# Recognition of a Xanthobacter phosphohydrolase by a minibinder

The surface covered on this Xanthobacter phosphohydrolase combined helices, bearing both nonpolar and charged side chains, with a short turn and a long loop whose backbone was open to hydrogen bonding. An 82-residue minibinder lay across it, mainly through its helices 1 and 4. All structures and binding effects described here were predicted by computation, and none was measured.

Target sequence: MHHAADIFITTASGRRWYLLDPRPSDVHFRDIASHLAKICRFVGATGPFYSVAQHSLFVAAQLPPSQRAYGLLHDAHEAYLADISSPFKAALRALGGGEALAALVSRADAAIHEAAGLQWPPPADVAEAVHQADLRAFATEWRDVGPSPNEPAPVPCRPLGNRIRPQPWPKAEEAFVEELRIHLPATLRSVA

Starting binder: MRRLTDDERWEGNMLFQEIMGELRDASEEEVVAELRKHPSVVAFIENALDQLEAGDYRVRFNFDIFGYDEEELRALWEAIRR

Predicted structure:
Amino acid sequence: MHHAADIFITTASGRRWYLLDPRPSDVHFRDIASHLAKICRFVGATGPFYSVAQHSLFVAAQLPPSQRAYGLLHDAHEAYLADISSPFKAALRALGGGEALAALVSRADAAIHEAAGLQWPPPADVAEAVHQADLRAFATEWRDVGPSPNEPAPVPCRPLGNRIRPQPWPKAEEAFVEELRIHLPATLRSVA
Amino acid sequence: MRRLTDDERWEGNMLFQEIMGELRDASEEEVVAELRKHPSVVAFIENALDQLEAGDYRVRFNFDIFGYDEEELRALWEAIRR
């Protein structure tokens, strides 16, 4: 018997998320929207505030409608695990903690996608499309809101031709919930 | 003129972004000439401006997420039409 029940966070709605053993029944998508809207990208190293929720919306918007649910939820685990930067992940790997972080992310992703009614792992073409959209988003965000806009982003991808306009967190949260309603309406049912 | 489908708006928007990204240092004349070659992009721009004026939430969402400036996009639309 393991002690997974002793390690949990309390979410915005007062629910418990068990970090070592998250289950689909523990997922509350309004909590995900709320949390992601209040977490800043780049560990807060942005000029203006720029949320993970807005990032998720930007990634989803680059995908054809049939794949948008996967883009919307690709960083949903950060609602429970926070935004972990690539350099921080590299430091954990160097110290021998990389497999532990990967396990926490993998378990959260599995629970979230099952709760959403999505195939997990995703079809390979969907996973690749989401990955490429995420790289384009990173390059664009680095240019527009990142800490060193005059330096090229550390990714092999050109930024998009738009100019990101960071939104306040209440607007980003509202937009995230609306995209859940459009692409994943079952996630917002009130029936337990 | 009919409303674009969600797929058509997506296709037009992404091609528009690709062109604007590739031509970021080009003159307005060069940008306009390239955009004219792509009916899907021209349709996207016209539809976006029409639907924004009508208050369509889905179009407003894309404007906010992609940070489009309505005045700049309208000027570009008028230049394309010339």

Every substitution was made in the binder, and each mutant was compared with the parent sequence, meaning the best design up to that point.

## Helix 4 and the binder's loops

The first mutant was Y57F/R58G/G67P. Binder Y57 had rested against target E178, and R58 against target I182, near the like charge of target R68. G67 had only grazed the long loop. The combination was predicted to impair binding severely. Neither F57 nor G58 held a steady contact, and the binder lost both the salt bridge from D64 to target K171 and the backbone hydrogen bond from F66 to target N162. A flexible glycine within helix 4 and a rigid proline just beyond it may have unsettled this segment.

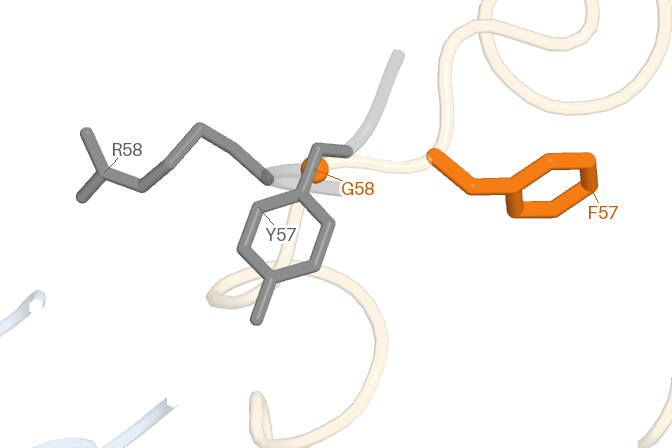
R58G and Y57F, with the old binder laid onto the new pose; close-ups show old side chains in gray, new ones in orange and target residues in blue, though none is near enough to appear here. Only one of the repeated predictions is pictured each time, with dashes for its possible hydrogen bonds; the text counts only contacts that most of the models share.

In D7E/R24W/Y57R, D7 had touched target P65, R24 had lacked a stable partner, and Y57 had met target E178. This mutant came out ahead in the prediction and became the parent sequence. W24 lay against target R143, G161 and R163, while E7 and R57 made less contact than their predecessors. The indole, a broad surface suited to arginine side chains and exposed backbone, was the likeliest contributor, although this mutant did not isolate it.

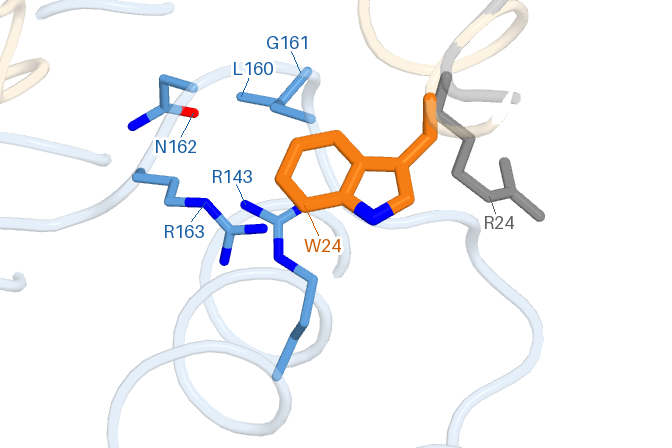
R24W with target R143, G161 and R163.

## Helix 1 along the target's loops

Q17I/F61Y/G67Y replaced Q17, which hydrogen-bonded to the backbone of target G161 and N162; F61, which contacted target L57 and E179; and G67, whose backbone bonded to target R165. The predicted effect was negative. I17 kept its packing and main-chain bond, but its side chain could form no hydrogen bonds. Y61 shifted to target E174, A175 and E178, and Y67 reached target Q54, F58 and I164. Lost polar contacts with the long loop, including that of binder F66, may have outweighed the new packing.

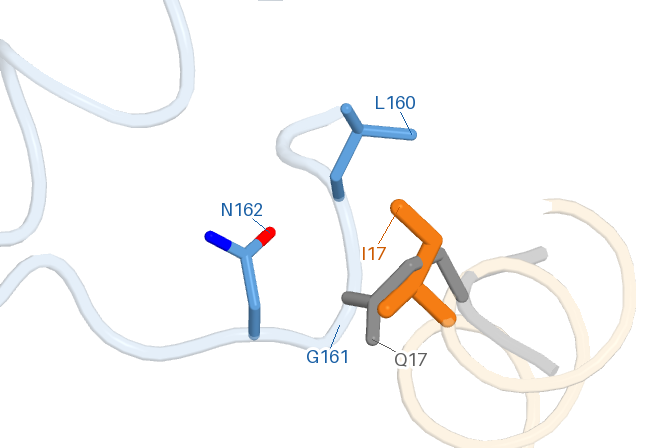
Q17I with target L160, G161 and N162.

G21N put a side chain where glycine had skimmed target residues R158 to G161. It came out far behind in the prediction. N21 made only glancing contacts, binder M14 left target L160, and binder F61 shifted. Asparagine was probably too large or too polar for so close an approach.

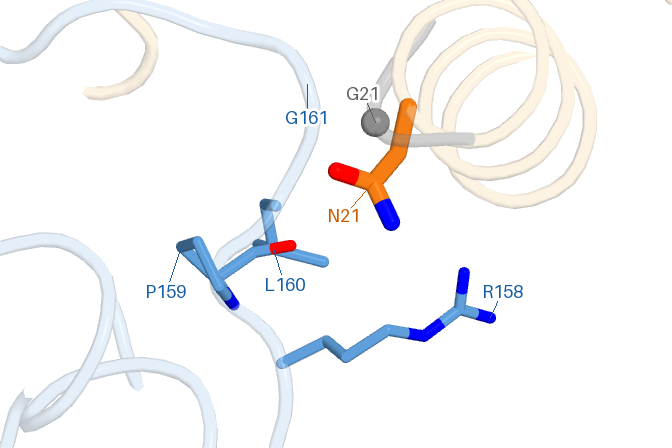
G21N beside target R158, P159, L160 and G161.

D6Y replaced an aspartate that touched target P65 and formed a salt bridge with target R68. The predicted effect was strongly negative. Y6 contacted target P65 and H183 and hydrogen-bonded to R68, suggesting that a bulky neutral ring was a poor exchange for the charge pair.

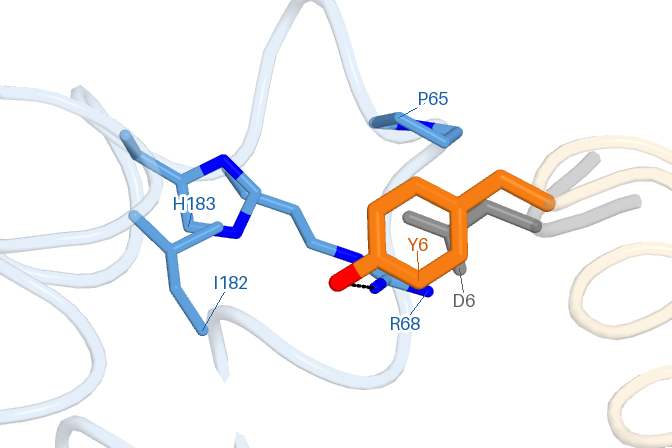
D6Y with target P65, R68 and H183.

W24S removed the ring lying against target R143, G161 and R163, and was predicted to impair binding. Serine found no lasting partner, and a new salt bridge from binder R57 to target E174 did not compensate. This single substitution supported the inference that the large ring supplied useful packing.

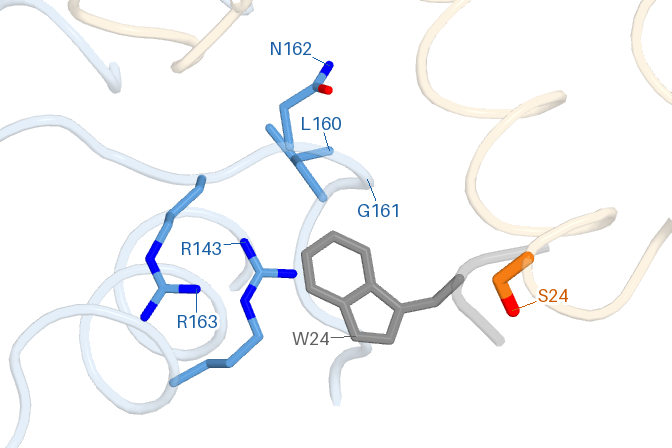
W24S with target R143, G161 and R163.

D6Q/W10E/W24Y changed the same two positions together with W10, which had covered target L63 and P64 and hydrogen-bonded to the backbone of target Q62. The mutant fell far behind in the prediction, and the binder could not be placed reliably. Losing a charge pair and a large aromatic surface together was a plausible cause, but no substitution could be singled out.

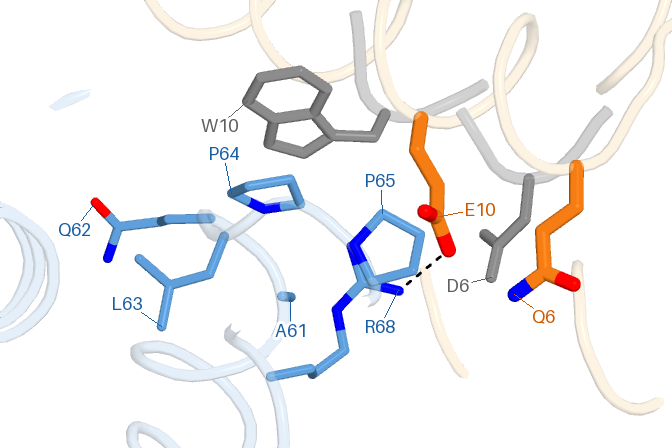
W10E and D6Q with target Q62, L63, P64, P65 and R68.

M14R exchanged a methionine that lay against target Q62 and L160. Predicted binding was greatly impaired. R14 made no persistent contact, probably because a charged group was ill suited to the partly nonpolar site beside the leucine.

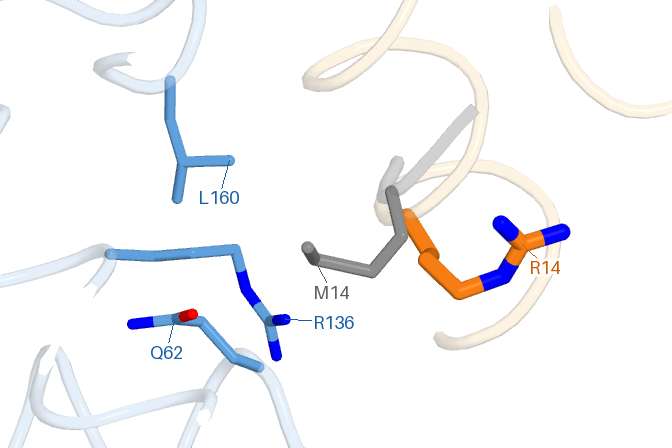
M14R with target Q62, R136 and L160.

## Around the target's helices

In G21N/E22M/F66M, G21 and E22 had brushed the long loop, while F66 had nestled against target F58, A61 and N162. The effect on predicted binding was large and negative. N21 now touched target L160 and bonded to the backbone of target P159, M22 had no steady partner, and M66 retained only target F58. Given its earlier result alone, G21N was the main suspect despite its new contacts.

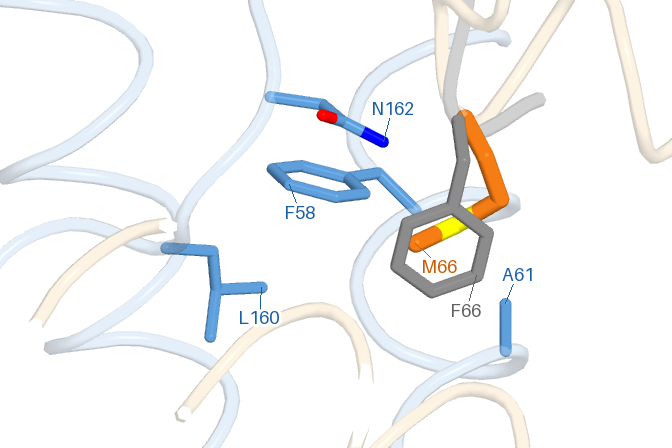
F66M in the triple mutant, with target F58, A61, L160 and N162.

F66M alone removed the same ring from target F58, A61 and N162. Predicted binding was essentially unchanged, and the parent sequence was retained. M66 preserved the contact with target F58 and the backbone bond to target N162, so a flexible nonpolar chain apparently sufficed. The contacts of binder M14 with target L160 and binder F61 with target E179 also disappeared, which made their loss a weak explanation for earlier setbacks.

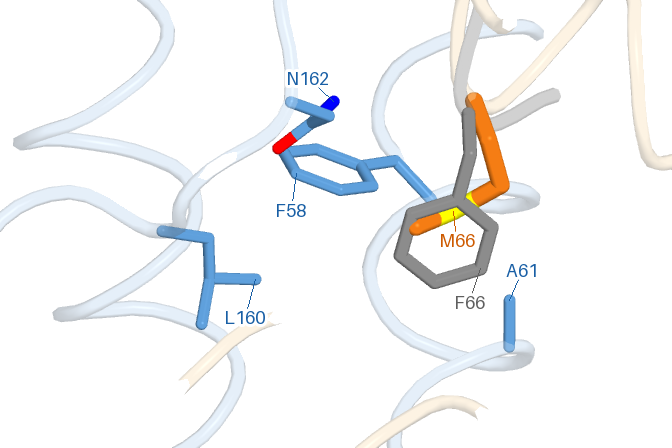
F66M alone, with target F58, A61, L160 and N162.

D6K/M14G/R58L altered the binder's partners for target P65 and R68, for Q62 and L160, and for I182, respectively. It came out far behind in the prediction, with no dependable binding geometry. Although no contacts could be read, lysine would have brought a like charge toward target R68, and glycine would have removed packing and perhaps loosened helix 1.

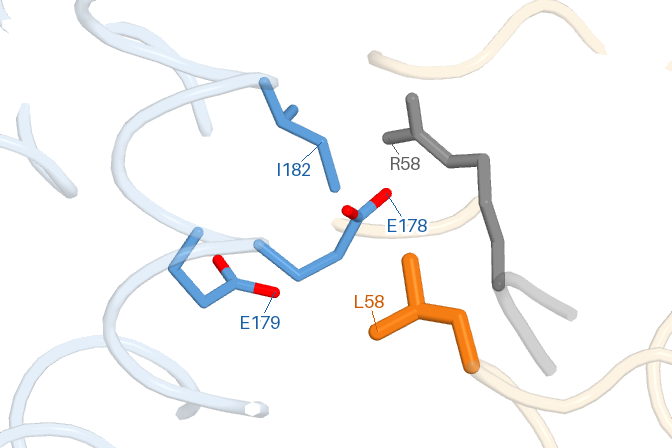
R58L with target E178, E179 and I182.

F61R replaced the phenyl ring that touched target L57 and E179. The substitution was predicted to improve binding and was carried forward. R61 lay along target A175, E178 and E179 and formed a salt bridge with E179. Arginine probably suited this acidic face because it offered an aliphatic stem for packing and a complementary charge at its tip.

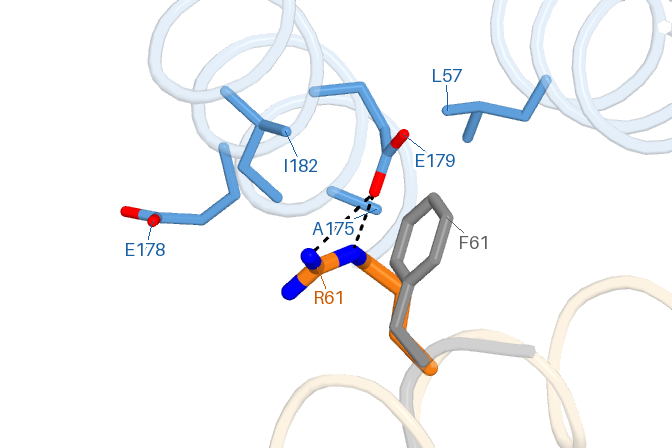
F61R with target L57, A175, E178 and E179.

Before M14S/F66D/G67S, M14 had met target Q62 and L160, F66 had covered target F58, A61 and N162, and the G67 backbone had bonded to target R165. The predicted effect was heavily negative. S14 scarcely reached target Q62, and D66 kept only its backbone bond to target N162. Target R163 gained a main-chain bond from S67 and a salt bridge from binder E72, but these seemingly could not replace the nonpolar packing lost at two sites.

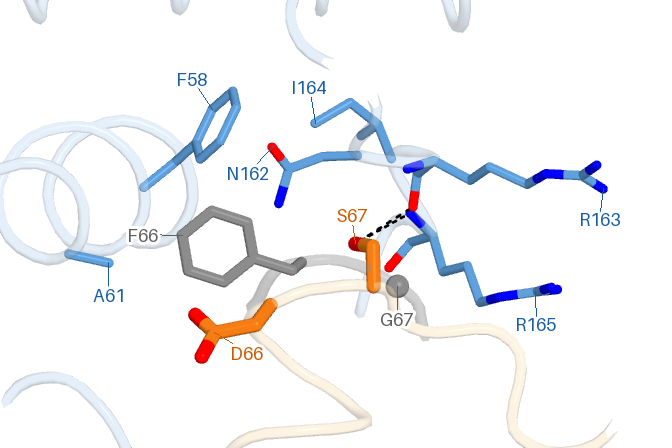
F66D and G67S with target F58, A61, N162, R163 and R165.

## The long loop and the short turn

Q17E/G21A/D56S involved the glutamine bonded to target G161 and N162, the glycine skimming the long loop, and an aspartate with no stable target contact. The mutant came out ahead in the prediction and became the parent sequence. E17 preserved the hydrogen bonds and also touched target L160, A21 settled against target R158 and L160, and S56 remained unengaged. A helix-favoring alanine may have fitted where asparagine had not, but the individual contributions were not separated.

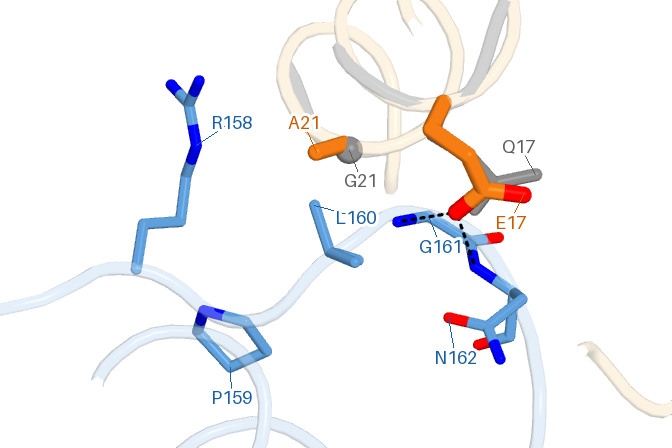
Q17E and G21A with target R158, L160, G161 and N162.

In W10Y/D69E/E72R, W10 had spanned target Q62 to P65, bonding to the backbone of both Q62 and L63. D69 had formed a salt bridge with target R165, and E72 had had no regular partner. Binding was predicted to be sharply impaired. Y10 kept the packing but lost the bond to target L63, E69 lost the salt bridge, and R72 stayed free. Either loss may have mattered, and new salt bridges elsewhere did not compensate.

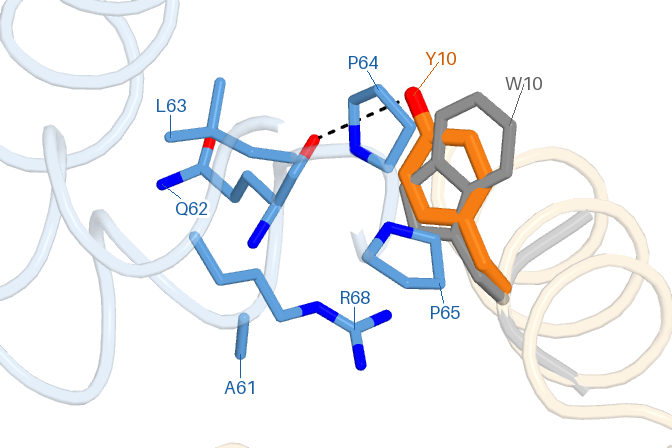
W10Y with target Q62, L63, P64 and P65.

## The interface as a whole

The best design carried D7E/Q17E/G21A/R24W/D56S/Y57R/F61R. It came out far ahead of the starting binder in the prediction, with a confidently modelled interface.

Final binder: MRRLTDEERWEGNMLFEEIMAELWDASEEEVVAELRKHPSVVAFIENALDQLEAGSRRVRRNFDIFGYDEEELRALWEAIRR

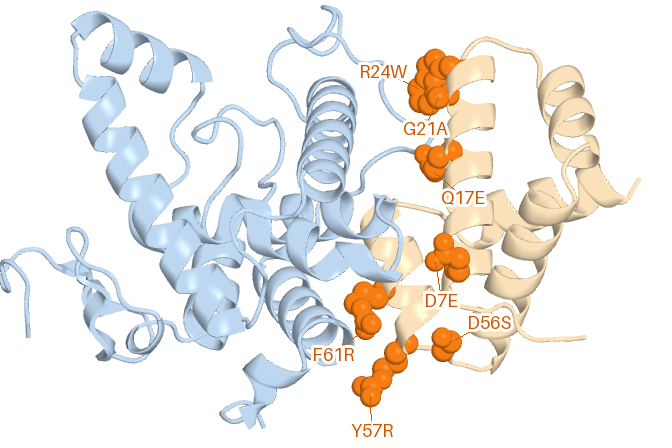
The final complex, with the target in pale blue, the binder in pale orange and side chains that differ from the start as orange spheres.

Along helix 1 and the following loop, the predictions favored tryptophan at binder position 10 against the short turn, methionine at 14, a hydrogen-bonding glutamate or glutamine at 17, a small residue such as alanine at 21, and tryptophan at 24. Around helix 4, they favored arginine at 61 facing target E179 and a sizable nonpolar residue at 66, beside binder I65, against target F58. The best design also kept binder R58 on target I182, and binder D64 and D69 paired with target K171 and R165, although none of these was tested alone.

The predictions disfavored tyrosine in place of binder D6, arginine at 14, asparagine at 21 and serine at 24. On the less direct evidence of combined substitutions, they also argued against introducing glycine into the contacting helices or trading nonpolar anchors for short polar side chains.